Mutating a nanobody against an abasic site processing protein

The starting design is a nanobody of 125 residues that sits against an abasic site processing protein from Flavobacteriaceae, using both its CDR loops and its framework. Every structure and outcome here is a computed prediction, and none has been tested in an experiment.

Target sequence: MCYNTKISREAAEIQIWAAIGFPLASEFKPANQISGFSFPKTPVITNELDEIQLLHWGVFPYNNKERPNLLNARVETLEEKRSFKDICNNRCLIIVDGFYEWKQLGKQKIKHEIGFKNQLFALAGIFSTKENYKSYAIITTEAKGIMRTIHNTKLRMPIAFNSKEKMNDWLHGKNEVGDYDFTYVSDSYQEELFL

Starting nanobody: QVQLQESGGGLVQAGGSLRLSCAASGRTSSIYVMGWFRQAPGKEREFVATIEVRGGSTYYTDSVKGRFTISRDNAKNTVYLQMNSLKPDDTAVYYCAAFVEPDDDEDLDDLYSYWGQGTQVTVSS

The two are predicted to dock like this:
């Protein structure tokens, strides 16, 4: 599951990359790590509007209108799950320059930053306007390539796009496999887990 | 089911300190993130701080960075929020939250959250 992303580029660079407007650019602040558990607003392009928006990470569950806490949705069951089936056609792109995952090695977790070297790219998403609350969930799929080695516990990865063609296909309802030939994979040493 | 019990709220003058506690009980083995949120009158609930149960990574909203510290007791399912240099703008009901993954046999798309009843923090000028 993907719970941590990176968007370290300034709003002007994001706007140039997307070649569309960013009306709320002054509200955006870059960050090297964005936790989904803070339910942050991050830059998103939806299939409903040709501009960069700030949407909350975390959609409402079907049975809870008070807590918009669903951060991920599996592509394999997107049309079946009660929380997602009514919004599965609300397609969006989450603008990032990396995401994070932890490899389990015995008692240790080793943090990895994953992405495309020196590039902005997008993660596949779905969005909701339920309860007048604009939000998204990141779409996940079975881990492929190096992600099978990095996310060795759950074997999942976000669907990522490094091509405009695949981004447009997703926005128009095609469930793309995505790009998994990541050109930037770093690791960092992490302290032993507390038990 | 997970149950959360908050304590430590109260009235304090600006510049003062409080320490909030949150004890988790019940089926706690699946908790992987705990945290604090707050809601001021007439405002939406907002994120304050989280701590990952495994690895101990912390994350803070900007307005509390350097003043608040979230920590966890390794031997207990208890998290703390040390609040220093309190400001009147910190006045709110503070809620503890626990985020739980299902068992491996359950749907991984359903992230369950459990919330305490809240504890009032009032900072007078």
């Amino acid at each position: 599951m993907c719970y941590n992303t990176k968007i370290s580029r300034e709003a002007a660079e994001i706007q140039i990359w997307a070649a569309i407007g960013f009306p709320l650019a002054s509200e955006f602040k870059p960050a090297n790590q964005i936790s989904g558990f803070s339910f942050p607003k991050t830059p998103v392009i939806t299939n409903e509007l040709d501009e960069i928006q700030l949407l909350h990470w975390g959609v409402f569950p079907y049975n809870n209108k008070e807590r918009p806490n669903l951060l991920n949705a599996r592509v394999e069951t997107l049309e079946e799950k009660r929380s997602f089936k009514d919004i599965c056609n609300n397609r969006c792109l989450i603008i990032v320059d990396g995401f994070y995952e932890w490899k389990q090695l015995g008692k240790q977790k080793i943090k990895h930053e994953i992405g495309f070297k020196n590039q902005l790219f997008a993660l596949a998403g779905i969005f909701s306007t339920k309860e007048n609350y604009k939000s998204y969930a990141i779409i996940t799929t079975e881990a492929k390539g190096i992600m099978r080695t990095i996310h060795n516990t759950k074997l999942r990865m976000p669907i990522a796009f490094n091509s405009k063609e695949k981004m447009n296909d997703w926005l128009h309802g095609k469930n793309e496999v995505g790009d998994y030939d990541f050109t930037y994979v770093s690791d960092s040493y992490q302290e032993e887990l507390f038990l | 089911q997970v149950q959360l019990q908050e304590s430590g709220g109260g009235l304090v003058q600006a510049g003062g300190s409080l320490r909030l506690s949150c004890a988790a009980s019940g089926r706690t083995s699946s908790i992987y993130v705990m945290g604090w949120f707050r809601q001021a009158p007439g405002k939406e609930r907002e994120f304050v701080a989280t701590i990952e149960v495994r690895g101990g990574s912390t994350y803070y909203t900007d307005s509390v960075k350097g003043r608040f510290t979230i920590s966890r007791d390794n031997a207990k399912n208890t998290v703390y929020l040390q609040m220093n240099s309190l400001k009147p703008d910190d006045t709110a009901v503070y809620y503890c939250a626990a985020f739980v993954e299902p068992d491996d046999d359950e749907d991984l798309d359903d992230l369950y959250s459990y919330w305490g009843q809240g504890t009032q923090v009032t900072v007078s000028s």

Numbering runs sequentially along each chain and follows no antibody scheme. Residues belong to the binder unless marked as the target's.

In CDR1, Y32 rests against target Y3 and F37, and V33 meets the latter too. F99 in CDR3 lies on target F37 and F39. Further along that loop, D107 forms a salt bridge with target K81, and D109 hydrogen bonds to target T77. The framework leans on target S38, F39 and R67.

After S113T, how well is the nanobody predicted to bind? Probably better than before. S113 in CDR3 hydrogen bonds to target N69, whereas threonine only brushes target F39 and N69. The pose shifts, however, bringing D110 against target Y3, so the benefit may come from the new seating. This variant becomes the best design so far.

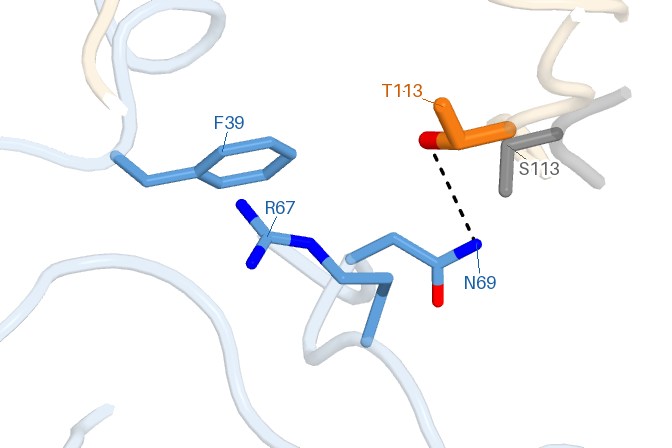
S113T beside target F39, R67 and N69, with the old side chain in gray, the new one in orange and target residues in blue. Only one of the repeated predictions is pictured each time, with dashes for its possible hydrogen bonds; the text counts only contacts that most of the models share.

Does predicted binding survive R54N's kind of shortening when it comes as R54->N + S57->N + T113->D? No.Mutating a nanobody against an abasic site processing protein continues below from that second round, where predicted binding weakens sharply.

Beforehand, R54 and S57 in CDR2 graze target Q104 and E191 respectively, and T113 grazes target F39 and N69. The variant has no reliable pose, so the contacts cannot show which mutation is responsible.

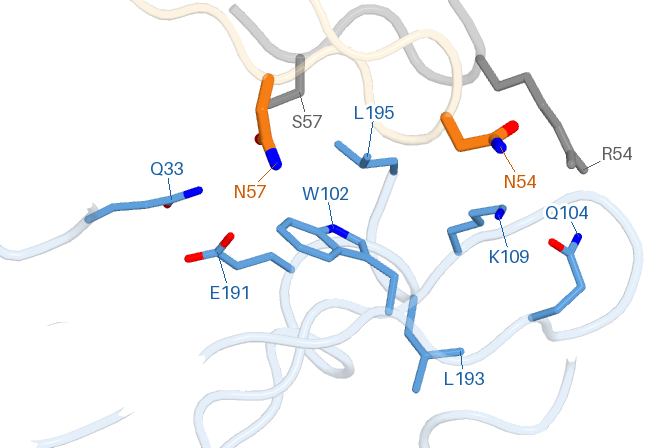
R54->N + S57->N near target Q104, K109 and E191.

True or false: compared with the best design so far, V33->L + S57->N + D107->E changes predicted binding very little. False; it deteriorates badly. The mutations enlarge V33, which rests on target F37, lengthen the acid paired with target K81, and replace a serine skimming target E191. Crowding is conceivable, but there is no dependable pose in which to check.

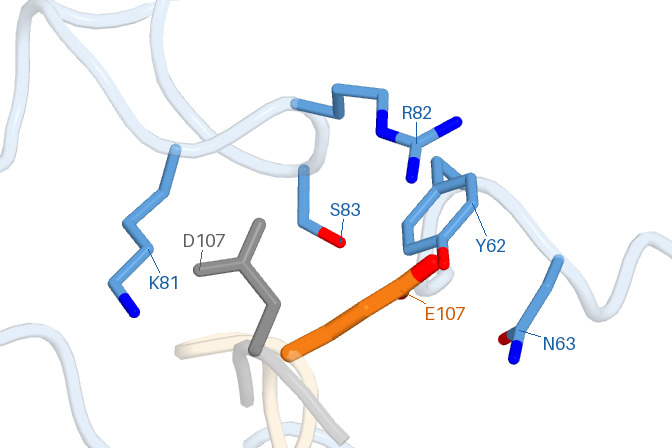
D107->E laid onto the earlier design's pose, with target Y62, K81 and R82.

What verdict would you give D107->Y? Strongly unfavourable; predicted binding falls a long way. Tyrosine keeps only a glancing contact with target K81, where aspartate makes a salt bridge. The pose moves, and D110 loses contacts with target Y3 and N72, suggesting that the charge pair helps position this stretch of CDR3.

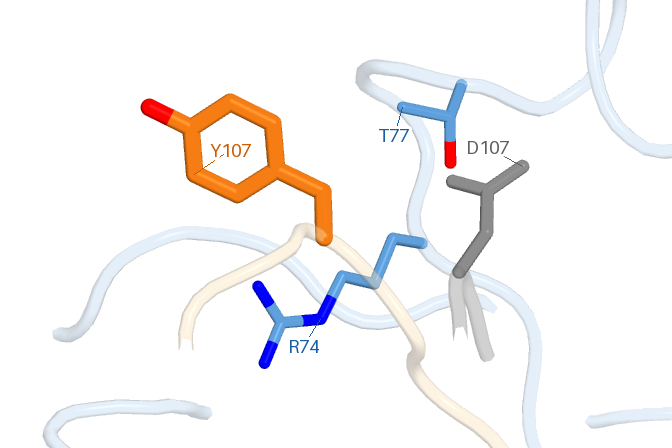
D107->Y with the old binder laid onto the new pose, near target R74 and T77.

True or false: the D107->G variant is expected to bind less tightly than the best design so far. True, by a wide margin. Glycine gives up the bridge to target K81 and makes no lasting contact. The pose shifts again, and D110 loses its hydrogen bonds to target Y3 and the target L71 backbone. Since large and tiny replacements both fare badly, the missing carboxylate is a likely common cause.

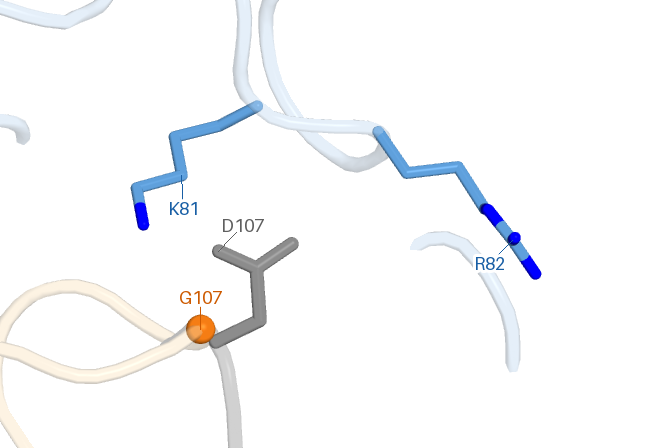
D107->G beside target K81 and R82.

After Y32->F + D110->E + L111->M, how well should the nanobody bind? Less well, by the prediction. F32 and M111 both stay against target Y3 and F37, and M111 adds a backbone hydrogen bond with target N69. But D110 hydrogen bonds to target Y3 and the backbone of target L71 and N72, while the longer E110 merely rests on target L70. The bridge from D107 to target K81 also goes. Position 110 is a plausible suspect, though this round does not isolate it.

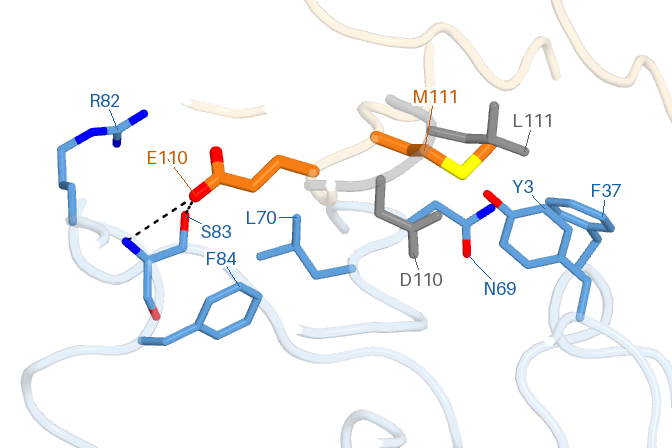
D110->E + L111->M among target Y3, F37, N69 and L70.

Does binding survive G55->S + D107->E + Y112->D intact? No, it is predicted to weaken. S55 in CDR2 loses glycine's faint contact with target E192, L193 and F194, and position 112 has no stable contact either way. E107 keeps its charge yet only brushes target K81, hinting that the salt bridge depends on length too.

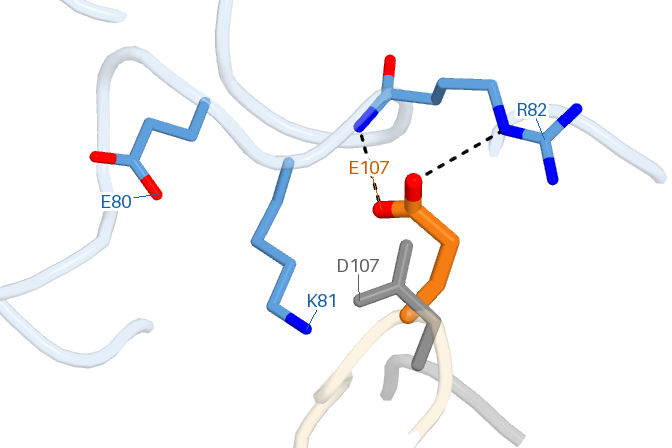
D107->E near target E80, K81 and R82.

True or false: D109->T makes little difference to predicted binding. False; it drops steeply. D109 in CDR3 forms a salt bridge with target K81 and a hydrogen bond to the target R74 backbone. Neutral threonine just skims target L70, N72 and F84. In the shifted pose, E106 gains a backbone hydrogen bond with target K81, but D110 loses its bonds to target Y3 and N72. The acids in this loop seem to support one another.

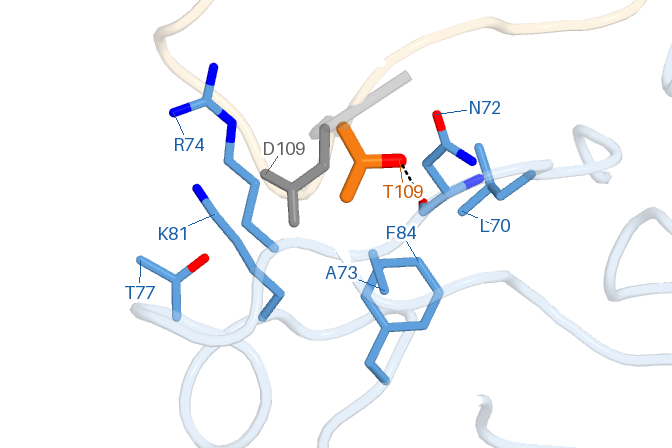
D109->T among target N72, R74, K81 and F84.

What is your verdict on Y32->F + E52->L + D107->E? Unfavourable; computed binding goes far down. F32 still lies on target Y3 and F37, and position 52 in CDR2 has no persistent contact before or after. The salt bridge at 107 switches from target K81 to target R82. That switch may matter, as may an effect of L52 within the binder, but neither is tested alone.

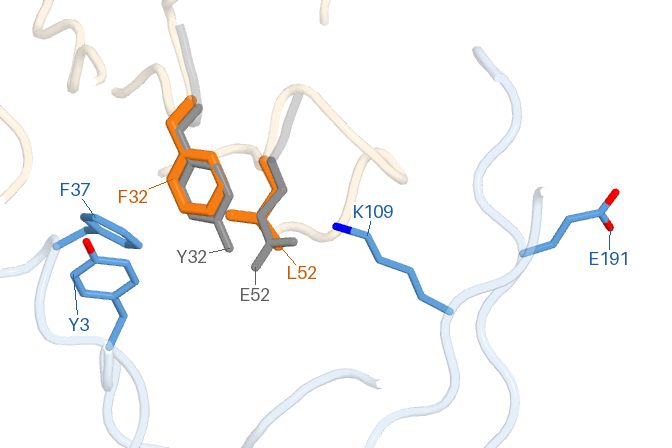
Y32->F + E52->L with target Y3, F37, K109 and E191.

True or false: V53->W + R54->N + D103->S binds less tightly than the best design so far. False; it is predicted to bind more tightly, and all three mutations are kept. Positions 53 and 103 have no stable target contact in either form, while 54 trades a light touch on target Q104 for one on target L193. Elsewhere, D107 and L108 settle against target Y62, and D107 adds a salt bridge with target R82. The benefit looks indirect and cannot be assigned to one mutation.

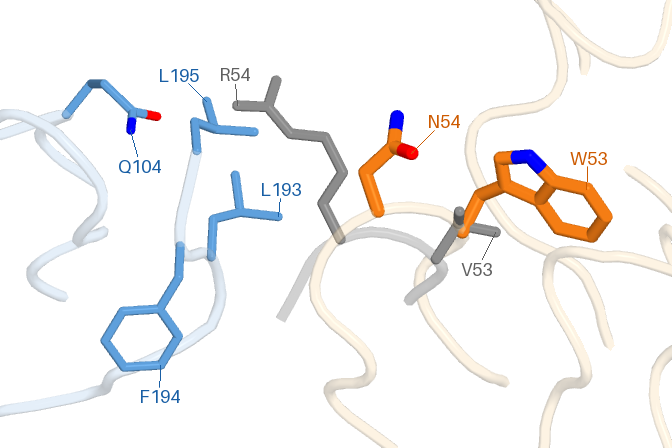
V53->W + R54->N near target Q104, L193 and F194.

After Y32->H, how well is the nanobody expected to bind? Probably about as well as before. The smaller ring only grazes target Y3 and F37, where tyrosine sits snugly. D110 gains a hydrogen bond to target N72 and D109 loses one to target T77, so the changes may offset each other. The best design so far keeps Y32.

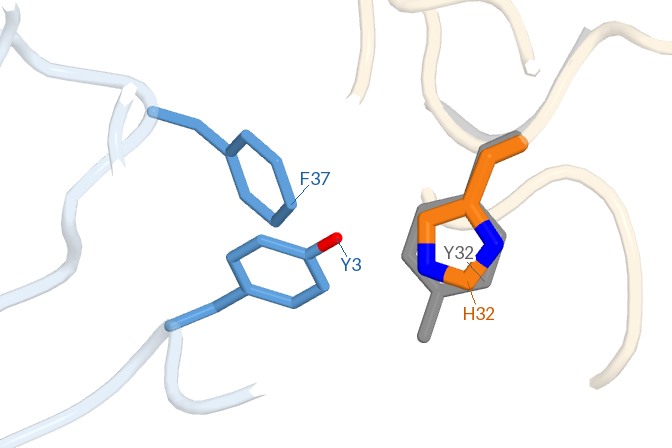
Y32->H beside target Y3 and F37.

Does binding come through S57->K intact? No, modelled binding weakens. Serine has no regular partner here, but lysine puts a positive charge near target K111. The pose shifts, and Y59 loses its contacts with target Q33 and S35. Repulsion is a reasonable explanation, even though R45 moves clear of the similarly charged target R67.

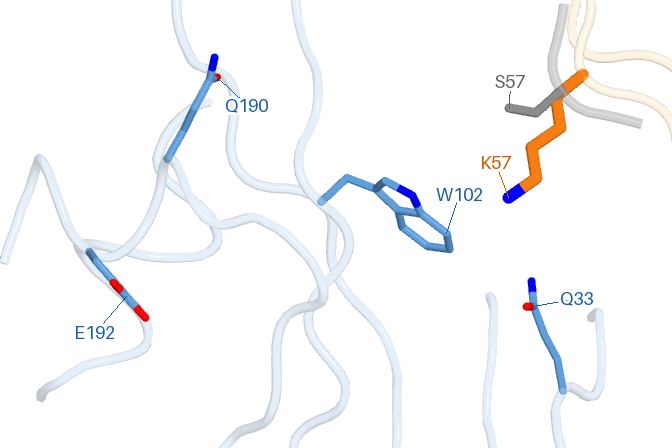
S57->K near target Q33, W102, Q190 and E192.

True or false: F99->L leaves predicted binding nearly unchanged. False; it deteriorates severely. F99 lies against target F37 and F39, and with leucine no trustworthy pose emerges. Leucine is hydrophobic too, so this aromatic patch probably needs the size or flat face of a ring.

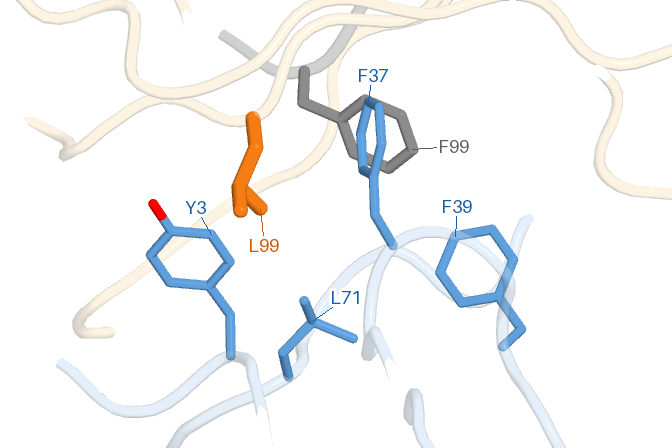
F99->L among target Y3, F37, F39 and L71.

How would you judge Y32->N + F99->L + D107->E? Very unfavourable; predicted binding plunges, with no credible pose. The mutations remove rings that meet target Y3, F37 and F39, and lengthen the acid bridging target K81 and R82. Since F99->L is so damaging alone, this round says little about the other two.

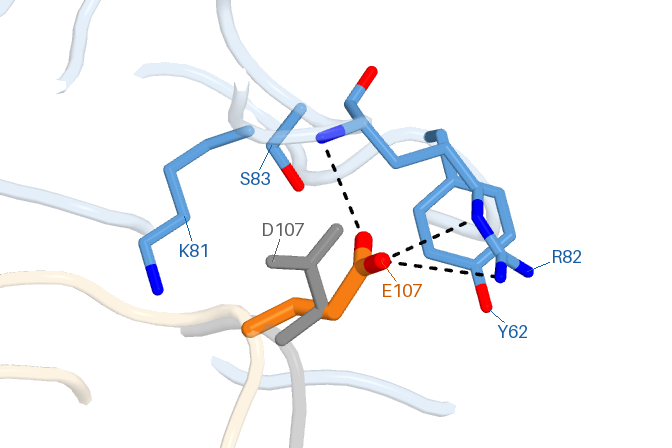
D107->E beside target Y62, K81, R82 and S83.

True or false: Y59->R + F99->V + D107->E is predicted to bind less tightly than the best design so far. True, much less. Y59 in CDR2 hydrogen bonds to the target Q33 backbone and rests on target S35, while F99 and D107 hold the aromatic and basic patches. The new contacts are too uncertain to read. Losing the ring at 99 could be enough, judging by leucine.

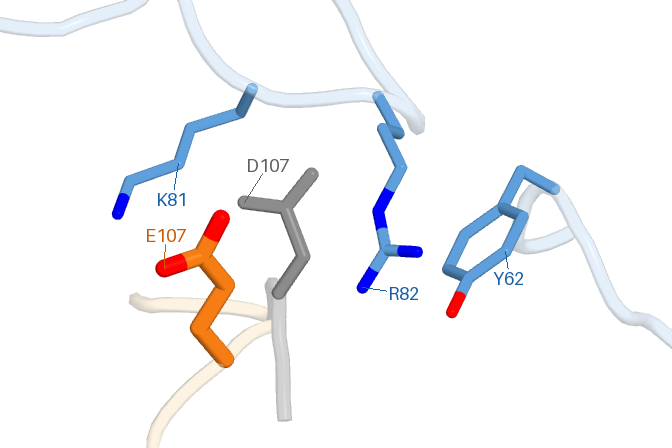
D107->E with target Y62, K81 and R82.

After G55->N + S57->T + Y112->R, how well does the nanobody bind in the prediction? Probably better than before, and these mutations are carried forward. Y112, by now touching target P61 and N64, gives way to an arginine that hydrogen bonds to the target E66 backbone. N55 loses glycine's faint contacts, and T57, like serine, makes none that last. In the framework, Q39 and E44 gain hydrogen bonds to target Y62 and H56 respectively, and R45 leaves target R67 for target Y62. These changes may outweigh D107's lost contacts with target Y62 and R82, though no single mutation can claim the gain.

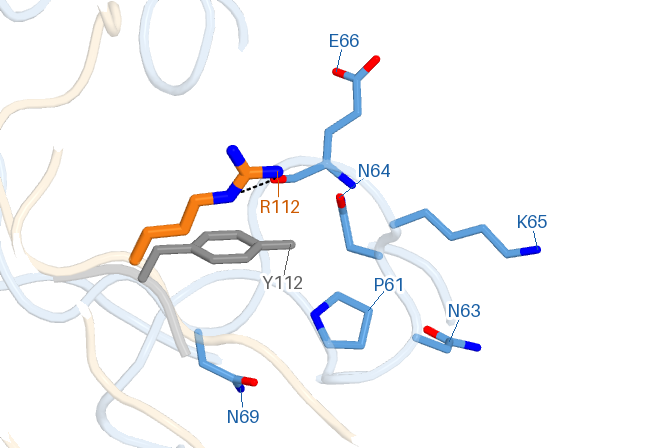
Y112->R near target P61, N64 and E66.

Does predicted binding survive Y32->S + L108->G + D110->N intact? No, it weakens greatly. S32 lets go of target Y3 and F37, and G108 loses leucine's contact with target R67. N110 still bonds to the target backbone but no longer to target Y3. The pose moves, and the bonds from Q39 and E44 disappear. The losses probably add up, despite new contacts from D109.

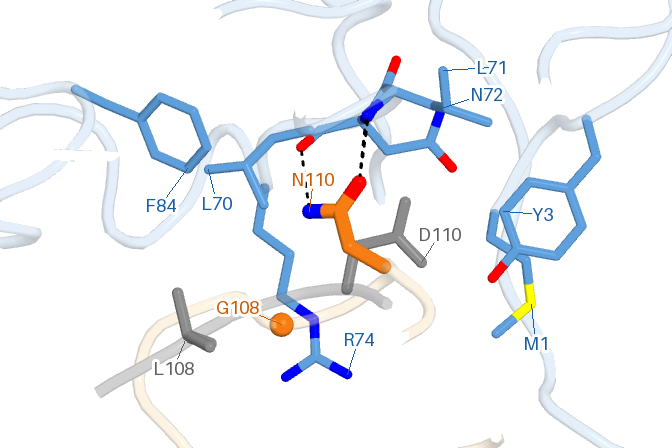
L108->G + D110->N among target Y3, L71, N72 and R74.

True or false: Y32->R + V33->A + T58->N hardly changes predicted binding. False; it becomes far worse. R32 does not hold tyrosine's place on target Y3 and F37. A33 still meets target F37, and position 58 has no consistent contact either way. T50 and E52 gain contacts, but Q39 and E44 lose their hydrogen bonds. A flexible, charged side chain may suit the aromatic patch poorly, although it is not tested alone.

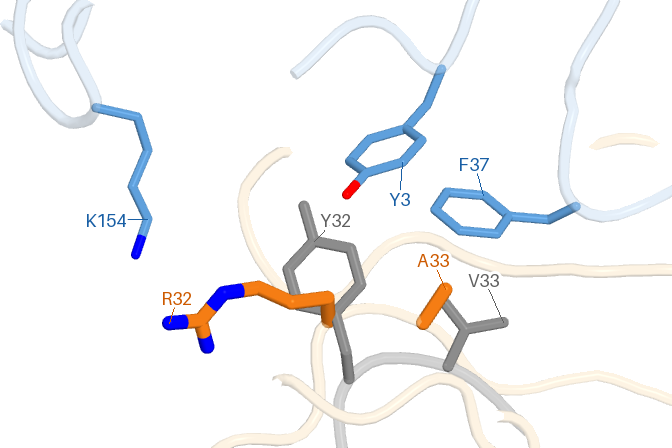
Y32->R + V33->A beside target Y3 and F37.

The best design overall carries V53->W + R54->N + G55->N + S57->T + D103->S + Y112->R + S113->T. It has a confidently modelled interface and is predicted to bind far better than the starting nanobody.

Final sequence: QVQLQESGGGLVQAGGSLRLSCAASGRTSSIYVMGWFRQAPGKEREFVATIEWNNGTTYYTDSVKGRFTISRDNAKNTVYLQMNSLKPDDTAVYYCAAFVEPSDDEDLDDLRTYWGQGTQVTVSS

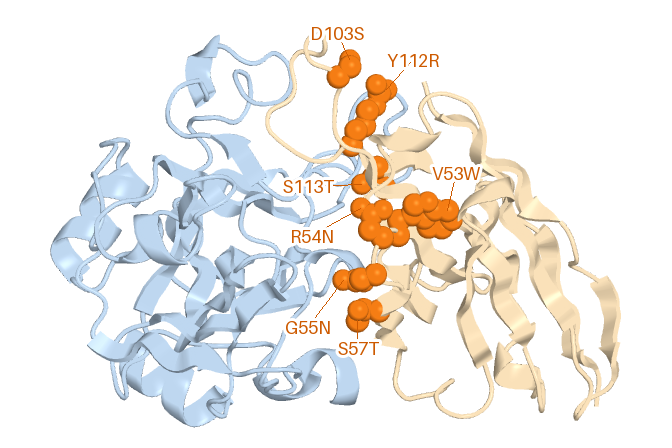
The final complex, with the target in pale blue, the binder in pale orange and the side chains that differ from the start as orange spheres.

So what does this target want? The predictions favor a hydrophobic cover over target Y3, F37 and F39, built from phenylalanine at 99, V33, L111 and a ring at 32, where histidine does about as well as tyrosine. They also favor short acids in CDR3, with D107 and D109 facing target K81 and D110 bonding to target Y3 and the target N72 backbone. Around this core, threonine is preferred to serine at 113, beside target N69, while R112 and the framework's Q39 and E44 supply hydrogen bonds.

The predictions argue against removing the ring at 99, neutralizing 107 or 109, or placing lysine at 57 near target K111. Glutamate at 107 or 110 and non-aromatic residues at 32 also look best avoided, though that evidence comes only from combined mutations.